# Shaping a nanobody against a Pseudomonas reductase-domain protein

The target is a Pseudomonas protein containing a pyrroline-5-carboxylate reductase catalytic N-terminal domain; the sequence here may cover just one domain. Its binding site consists mostly of loops and helices.

Target sequence: MSRTLFLIFAGMVLCTSQAMADSLKLSVIGAGNVGGTLGTLWVKAGHSVMFSSRHPEELDDLVKSAGPNARAGTVSEAAAWGDVIVLSVPYGAMPALSEQLKGKLDGKVVFSTSNPFSGRDGDIGRKALDTGVALADQQYLPGIHLARAFNAIGFASMKDQSGQGKALPVFADDAQARDMGARLVRDAGFVPVLFPLARANEGLPGGPLAGIWSEAELKGKLAP

Starting nanobody (VHH): QVQLVESGGGLVQAGGSLRLSCAASGYTSGLEWMGWFRQAPGKEREGVAAMYLGFDIPLYADSVKGRFTISRDKGKNTVYLQMDSLKPEDTATYYCAADDDSDHGTLKYHWGQGTQVTVSS

Backbone model:
Amino acid sequence: MSRTLFLIFAGMVLCTSQAMADSLKLSVIGAGNVGGTLGTLWVKAGHSVMFSSRHPEELDDLVKSAGPNARAGTVSEAAAWGDVIVLSVPYGAMPALSEQLKGKLDGKVVFSTSNPFSGRDGDIGRKALDTGVALADQQYLPGIHLARAFNAIGFASMKDQSGQGKALPVFADDAQARDMGARLVRDAGFVPVLFPLARANEGLPGGPLAGIWSEAELKGKLAP
Amino acid sequence: QVQLVESGGGLVQAGGSLRLSCAASGYTSGLEWMGWFRQAPGKEREGVAAMYLGFDIPLYADSVKGRFTISRDKGKNTVYLQMDSLKPEDTATYYCAADDDSDHGTLKYHWGQGTQVTVSS
Repeated sequence: MSRTLFLIFAGMVLCTSQAMADSLKLSVIGAGNVGGTLGTLWVKAGHSVMFSSRHPEELDDLVKSAGPNARAGTVSEAAAWGDVIVLSVPYGAMPALSEQLKGKLDGKVVFSTSNPFSGRDGDIGRKALDTGVALADQQYLPGIHLARAFNAIGFASMKDQSGQGKALPVFADDAQARDMGARLVRDAGFVPVLFPLARANEGLPGGPLAGIWSEAELKGKLAP
Repeated sequence: QVQLVESGGGLVQAGGSLRLSCAASGYTSGLEWMGWFRQAPGKEREGVAAMYLGFDIPLYADSVKGRFTISRDKGKNTVYLQMDSLKPEDTATYYCAADDDSDHGTLKYHWGQGTQVTVSS
């Protein structure tokens, strides 16, 4: 049997396997400006995305604009569907939303872009800032593999700066969260730089890791 | 730019009811939060009630819990504030506010012009 016939067979199998293995199901909980923008970037990167809200019928324009691999669903449908759960909600919604989601996300990677604000989110926001946002996330959703990213970049900059070699911090501790967090930042068109979850508040608006960086600048911030 | 138009204010006797509405327009992407603030003469503006629009999750100030109910019209970006069991201390100008989370770096409210609520003894 010639080597050429084997390579053709191997090439077909590898292409098929690679395409299937590289596509993720991403559930975006919170279809506002940030969740909508990131979900659209991930559709364009080749992922399947389910946008979700309490009223998924209100998401038709977003789904249409994101592309053919986008869909809408309820929060419960999204929790069951995704390989990765992306949280893009106002933080004041976390107590009610986490009660709905408790036990449903165990063992999943959760990628949070959600920010607490003491004004908008009242005591819920203040307590999360004081506790540490990563700890607060894990208290609301025990049993998850947490990554935080995209916490201090505006949604217009997410669109405009994508694909330009800009670096953003990713806060994660365990291997699953680190690997998936870095992948989602990269697939949105940015260079990921990994930081420990203990530093997650530094990535919030006004923090020392807030904003968009060169890779060299951001790597220089790894030492405290 | 986001424009907010309040309506439904007026004069009412203590124990009475009013319903405020706020209609939003001029946004380029979905709003994530709409809420009500109030300001009495000589006092600071204070939060009254709010709605996280993607999830229909309300928040209330302690002073209005059980008396006020925020709701939304799901076919429109309109929120309502049903105010029951009104007290003279509820007398204020009521302002609608919205946040579209357009800049993760800074929280900025869009404000309506306000509607007067007067509760007589």

All structures and binding outcomes here are computed, not measured. Numbering runs sequentially along each chain rather than by an antibody scheme. Each step makes replacements in the baseline, the best binder so far. Residues belong to the binder unless marked as the target's.

## CDR2 and its neighboring loops

Step 1. What does p.Tyr52His do in CDR2?

Result: It ranks lower, and the baseline stands. Tyr52 rests against target Pro90, Gly92 and Arg120, hydrogen-bonding to that arginine's backbone and to target Asp121. The variant has no reliable pose, but its smaller, more polar ring may cover this surface less well.

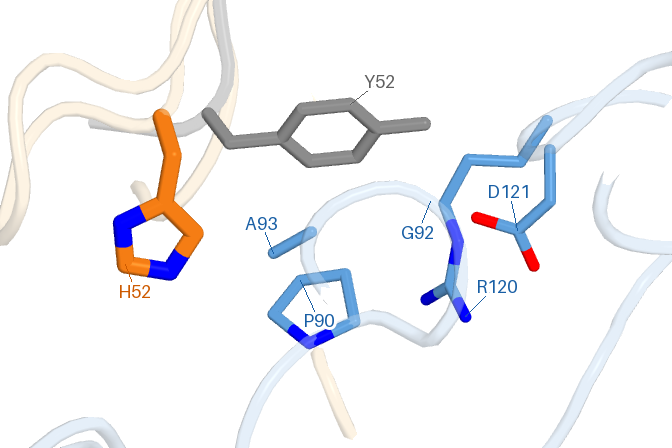
Close-up of p.Tyr52His (old side chain gray, new orange) with target Pro90, Arg120 and Asp121 (blue). Throughout, dashed lines are the polar contacts of just the one model drawn; only those that persist from model to model count as bonds in the text.

Step 2. How does a larger ring, p.Tyr52Trp, fare?

Result: Predicted affinity is lower, so tyrosine stays. The complex cannot be modelled confidently; the indole may be too bulky for the space between target Pro90 and Arg120.

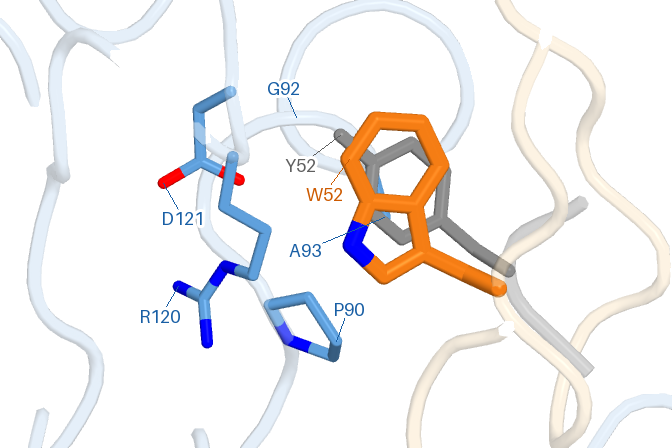
The p.Tyr52Trp replacement beside target Pro90, Gly92 and Arg120.

Step 3. What follows from p.Gly30Asn, p.Phe55Gln and p.His104Thr, one in each CDR?

Result: The set is predicted to be tolerated, ranking about level, and is not adopted. Gln55 trades phenylalanine's broad hydrophobic contact for packing against target Val89 and Pro90 and a backbone hydrogen bond to target Arg54. Thr104 loses histidine's packing against target Val34, Asn151 and Ile153. New hydrogen bonds from Glu32 and the Asn30 backbone to target Asn33 may help compensate.

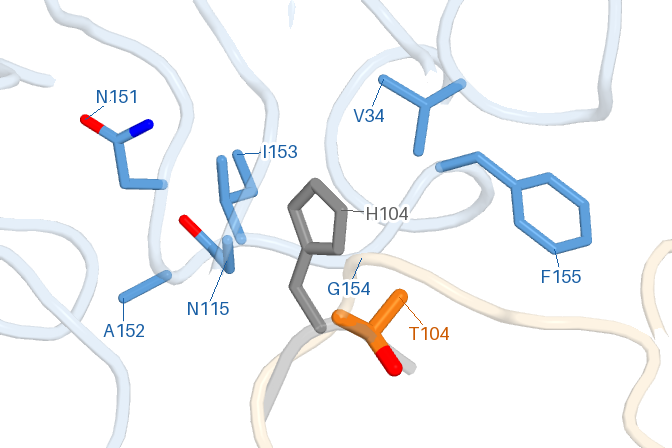
The p.His104Thr replacement among target Val34, Asn151 and Ile153.

Step 4. What about a small amide, p.Tyr52Asn?

Result: It is computed to be unfavorable and is dropped. No dependable pose emerges, though asparagine presumably cannot replace the ring's contact with target Pro90 and Gly92.

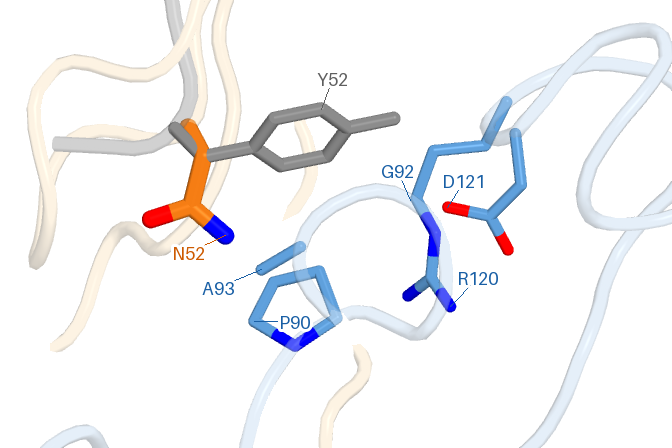
The p.Tyr52Asn replacement near target Pro90, Gly92 and Asp121.

## CDR3 and the surface it meets

Step 5. How does p.Ser102Ile compare?

Result: It is inferior by the score, so serine remains. Ser102 only grazes target Asn33 and Phe155, and the variant's placement is uncertain, so contacts do not explain the decline.

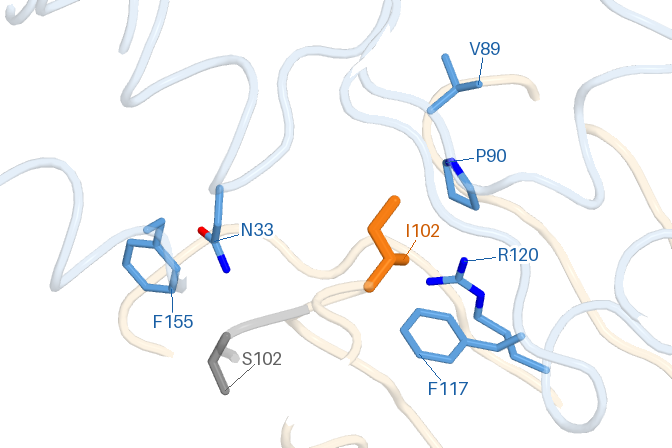
The p.Ser102Ile variant laid onto the earlier design's pose, near target Asn33 and Phe155.

Step 6. What happens when p.Tyr109Phe removes a hydroxyl?

Result: Predicted affinity is higher, and this becomes the baseline. Tyr109 hydrogen-bonds to the backbone of target Arg120, whereas Phe109 packs against that residue. Tyr52 also gains contact with target Ala93, and Leu107 with target Gly119. Packing may be worth more here than a hydrogen bond that competes with water.

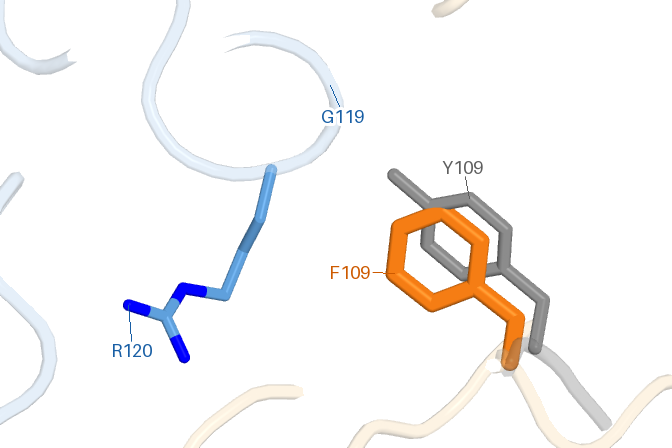
The p.Tyr109Phe replacement beside target Gly119 and Arg120.

Step 7. What do p.His104Phe and p.Phe109Tyr do together?

Result: They are predicted to be strongly damaging and are discarded. His104 lies against target Val34, Asn151 and Ile153 and hydrogen-bonds to the backbones of target Thr113 and Phe150, which a phenyl ring cannot do. The second replacement undoes step 6. Both may contribute, although no trustworthy pose shows how.

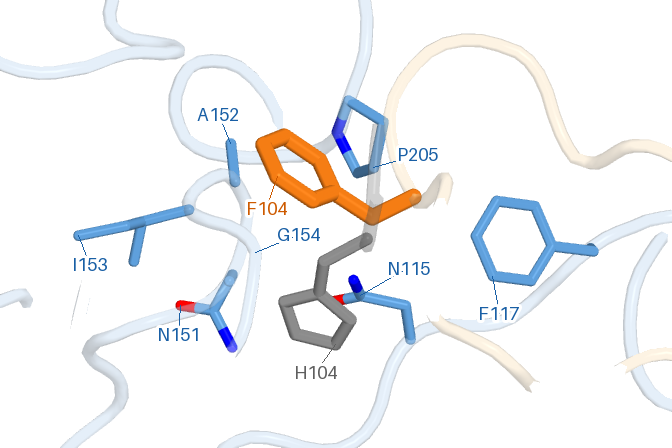
The p.His104Phe replacement among target Asn115, Asn151 and Ile153.

## The CDR2 tip and flanking contacts

Step 8. How do p.Ile57Gly and p.Asp100Tyr fare?

Result: The pair ranks lower, leaving the baseline unchanged. Ile57 covers Ala93 and Ala96 on a target helix, while the Asp100 backbone in CDR3 hydrogen-bonds to target Asn33. Neither new residue holds a steady contact, and Asp56 loses its hold on target His55. Any of these losses could matter.

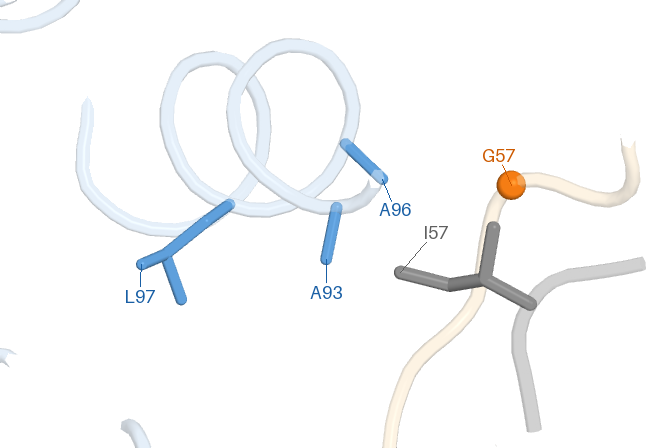
The p.Ile57Gly replacement opposite target Ala93, Ala96 and Leu97.

Step 9. What is the effect of p.Thr28Ser with p.Asp56Ile?

Result: Predicted affinity is much lower, and neither is kept. In the baseline, Thr28 of CDR1 hydrogen-bonds to target Asn33, while Asp56 lies against target Arg54 and His55, hydrogen-bonding to the latter. Branched isoleucine may fit that edge poorly, but the pose is unresolved and the two effects cannot be separated.

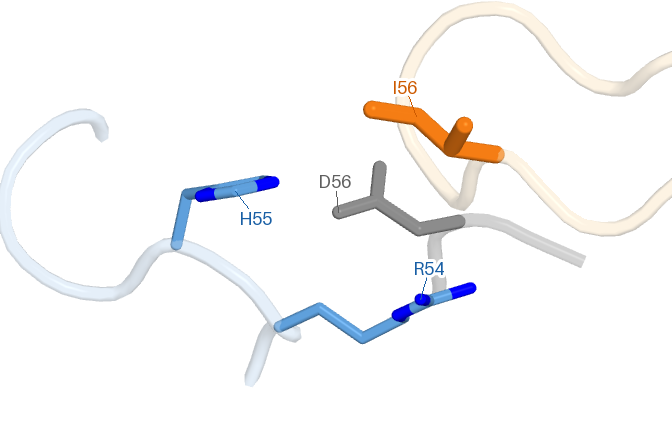
The p.Asp56Ile replacement beside target Arg54 and His55.

Step 10. What comes of p.Gly30Ile and p.Phe55Ile?

Result: They are computed to be roughly neutral, so the baseline holds. Phe55 reaches target Ile29, Val75, Val89 and Leu97; of these, Ile55 retains only Val89. Meanwhile Ile30 settles against target Gly32 and Asn33, its backbone hydrogen-bonding to the latter. Gains in CDR1 may offset the emptier hydrophobic pocket.

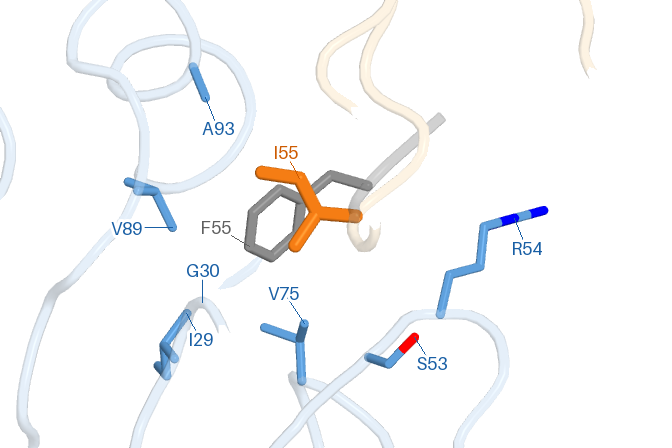
The p.Phe55Ile replacement among target Ile29, Val75 and Val89.

Step 11. What if two glycines acquire side chains, through p.Gly54Glu and p.Gly105Ile?

Result: The design ranks far higher and becomes the baseline. Gly54 makes a backbone-to-backbone hydrogen bond with target Arg54; Glu54 instead lies along target Gly30 and Ser53 and hydrogen-bonds to the backbone of target Ala31. In CDR3, Gly105 merely brushes target Pro205, whereas Ile105 meets target Ala152, Ile153 and Pro205. Trp33 also gains a hydrogen bond to the target Arg120 backbone, though Arg72 loses its salt bridge with target Glu58. Both replacements plausibly fill unused space, and neither alone can be credited.

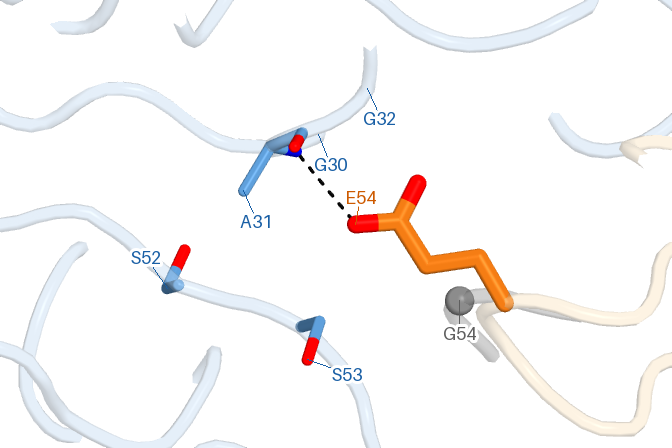
The p.Gly54Glu replacement against target Gly30, Ala31 and Ser53.

## Across the CDR2 and CDR3 faces

Step 12. How do p.Tyr52Asn and p.Phe55Leu affect this baseline?

Result: They are computed to be unfavorable and are set aside. Asn52 scarcely reaches target Val89 and Pro90, giving up tyrosine's packing and its hydrogen bond to target Asp121. Leu55 keeps target Ser53 but loses the hydrophobic pocket. Removing both rings probably leaves too much surface uncovered.

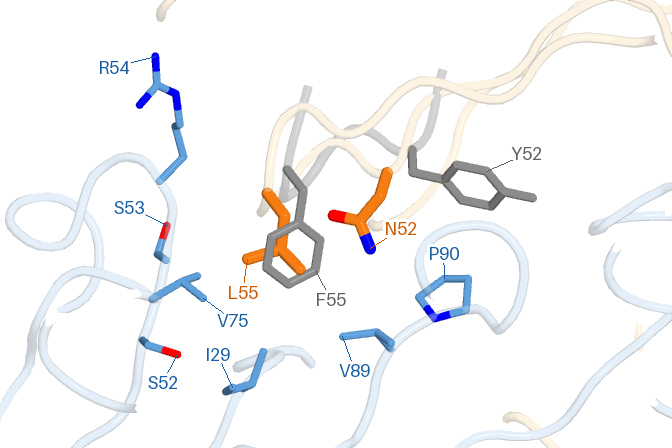
The p.Phe55Leu and p.Tyr52Asn replacements near target Ser53, Val75, Val89 and Pro90.

Step 13. What do p.Glu54Met, p.Leu59Ser and p.Phe109Asn produce?

Result: The combination is markedly inferior by the score and is not retained. Met54 preserves packing but lacks glutamate's hydrogen bond to target Ala31. Ser59 loses leucine's contact with target Asp121, and Asn109 loses phenylalanine's with target Gly119 and Arg120. New packing by Phe37 and Asp103 apparently cannot repay these combined losses.

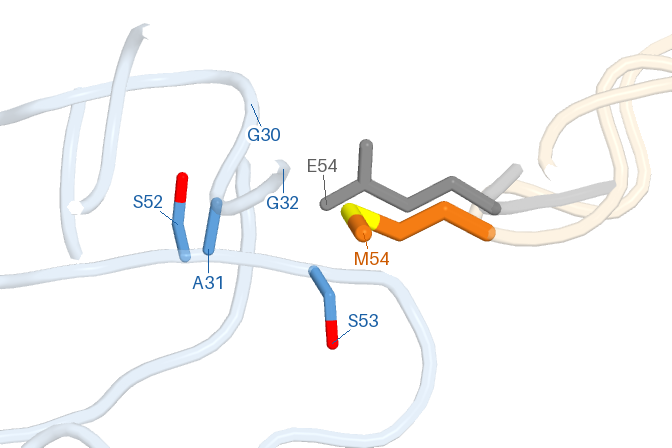
The p.Glu54Met replacement beside target Gly30, Ala31 and Ser53.

Step 14. What does p.Asp103Gln change?

Result: Predicted affinity is lower, so aspartate stays. Both residues only skim the target around Gly154 and Phe155. The lost charge might matter, but the contacts offer no clear explanation.

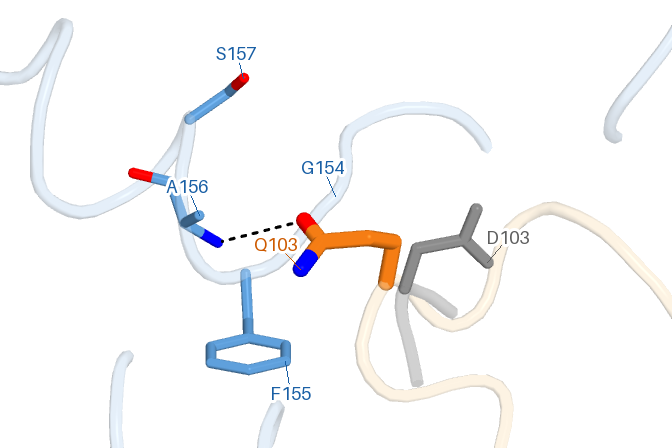
The p.Asp103Gln replacement near target Gly154, Phe155, Ala156 and Ser157.

Step 15. How do p.Tyr52Phe, p.Asp56Tyr and p.Leu107Val fare?

Result: They are predicted to be advantageous together and are carried forward. Phe52 keeps the packing against target Pro90, Gly92, Ala93 and Arg120 without the hydrogen bond to target Asp121, suggesting that the ring matters more than the hydroxyl. Tyr56 exchanges a hydrogen bond to target His55 for packing against target Arg54 and His55, whose flat groups can suit an aromatic partner. Val107 retains target Phe117 and Arg120 but releases target Gly119. The individual contributions remain unknown.

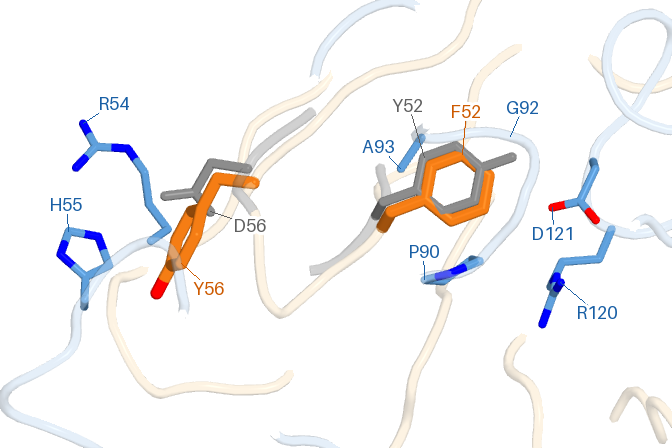
The p.Tyr52Phe and p.Asp56Tyr replacements with target Arg54, His55, Pro90 and Arg120.

## The whole interface

The best design combines p.Tyr52Phe, p.Gly54Glu, p.Asp56Tyr, p.Gly105Ile, p.Leu107Val and p.Tyr109Phe. It ranks far higher than the start, and its interface is predicted with confidence.

Final nanobody: QVQLVESGGGLVQAGGSLRLSCAASGYTSGLEWMGWFRQAPGKEREGVAAMFLEFYIPLYADSVKGRFTISRDKGKNTVYLQMDSLKPEDTATYYCAADDDSDHITVKFHWGQGTQVTVSS

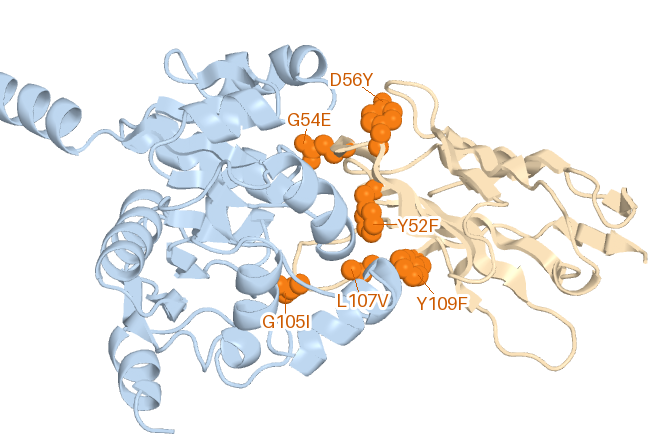
The final complex, with the target pale blue, the binder pale orange and side chains that differ from the start as orange spheres.

In CDR2, the predictions favor a six-membered aromatic ring at position 52 beside target Pro90, and glutamate at 54 reaching the backbone of target Ala31. Phe55 fills the hydrophobic pocket, Tyr56 covers target Arg54 and His55, and Ile57 meets the target's helical alanines.

In CDR3, they favor a hydrogen-bonding histidine at 104, isoleucine at 105 near target Pro205, and nonpolar residues at 107 and 109. These last two surround target Arg120 together with Trp33, Phe52 and a salt bridge from Glu32. Of the adopted replacements, only p.Tyr109Phe is tested alone.

The predictions argue against histidine, tryptophan or asparagine at 52, isoleucine at 102 and glutamine at 103. Combined replacements also caution against phenylalanine at 104, isoleucine at 56, methionine at 54 and stripping nonpolar side chains from 57, 59 or 109. Smaller residues at 55 break even only in designs that also gain CDR1 contacts.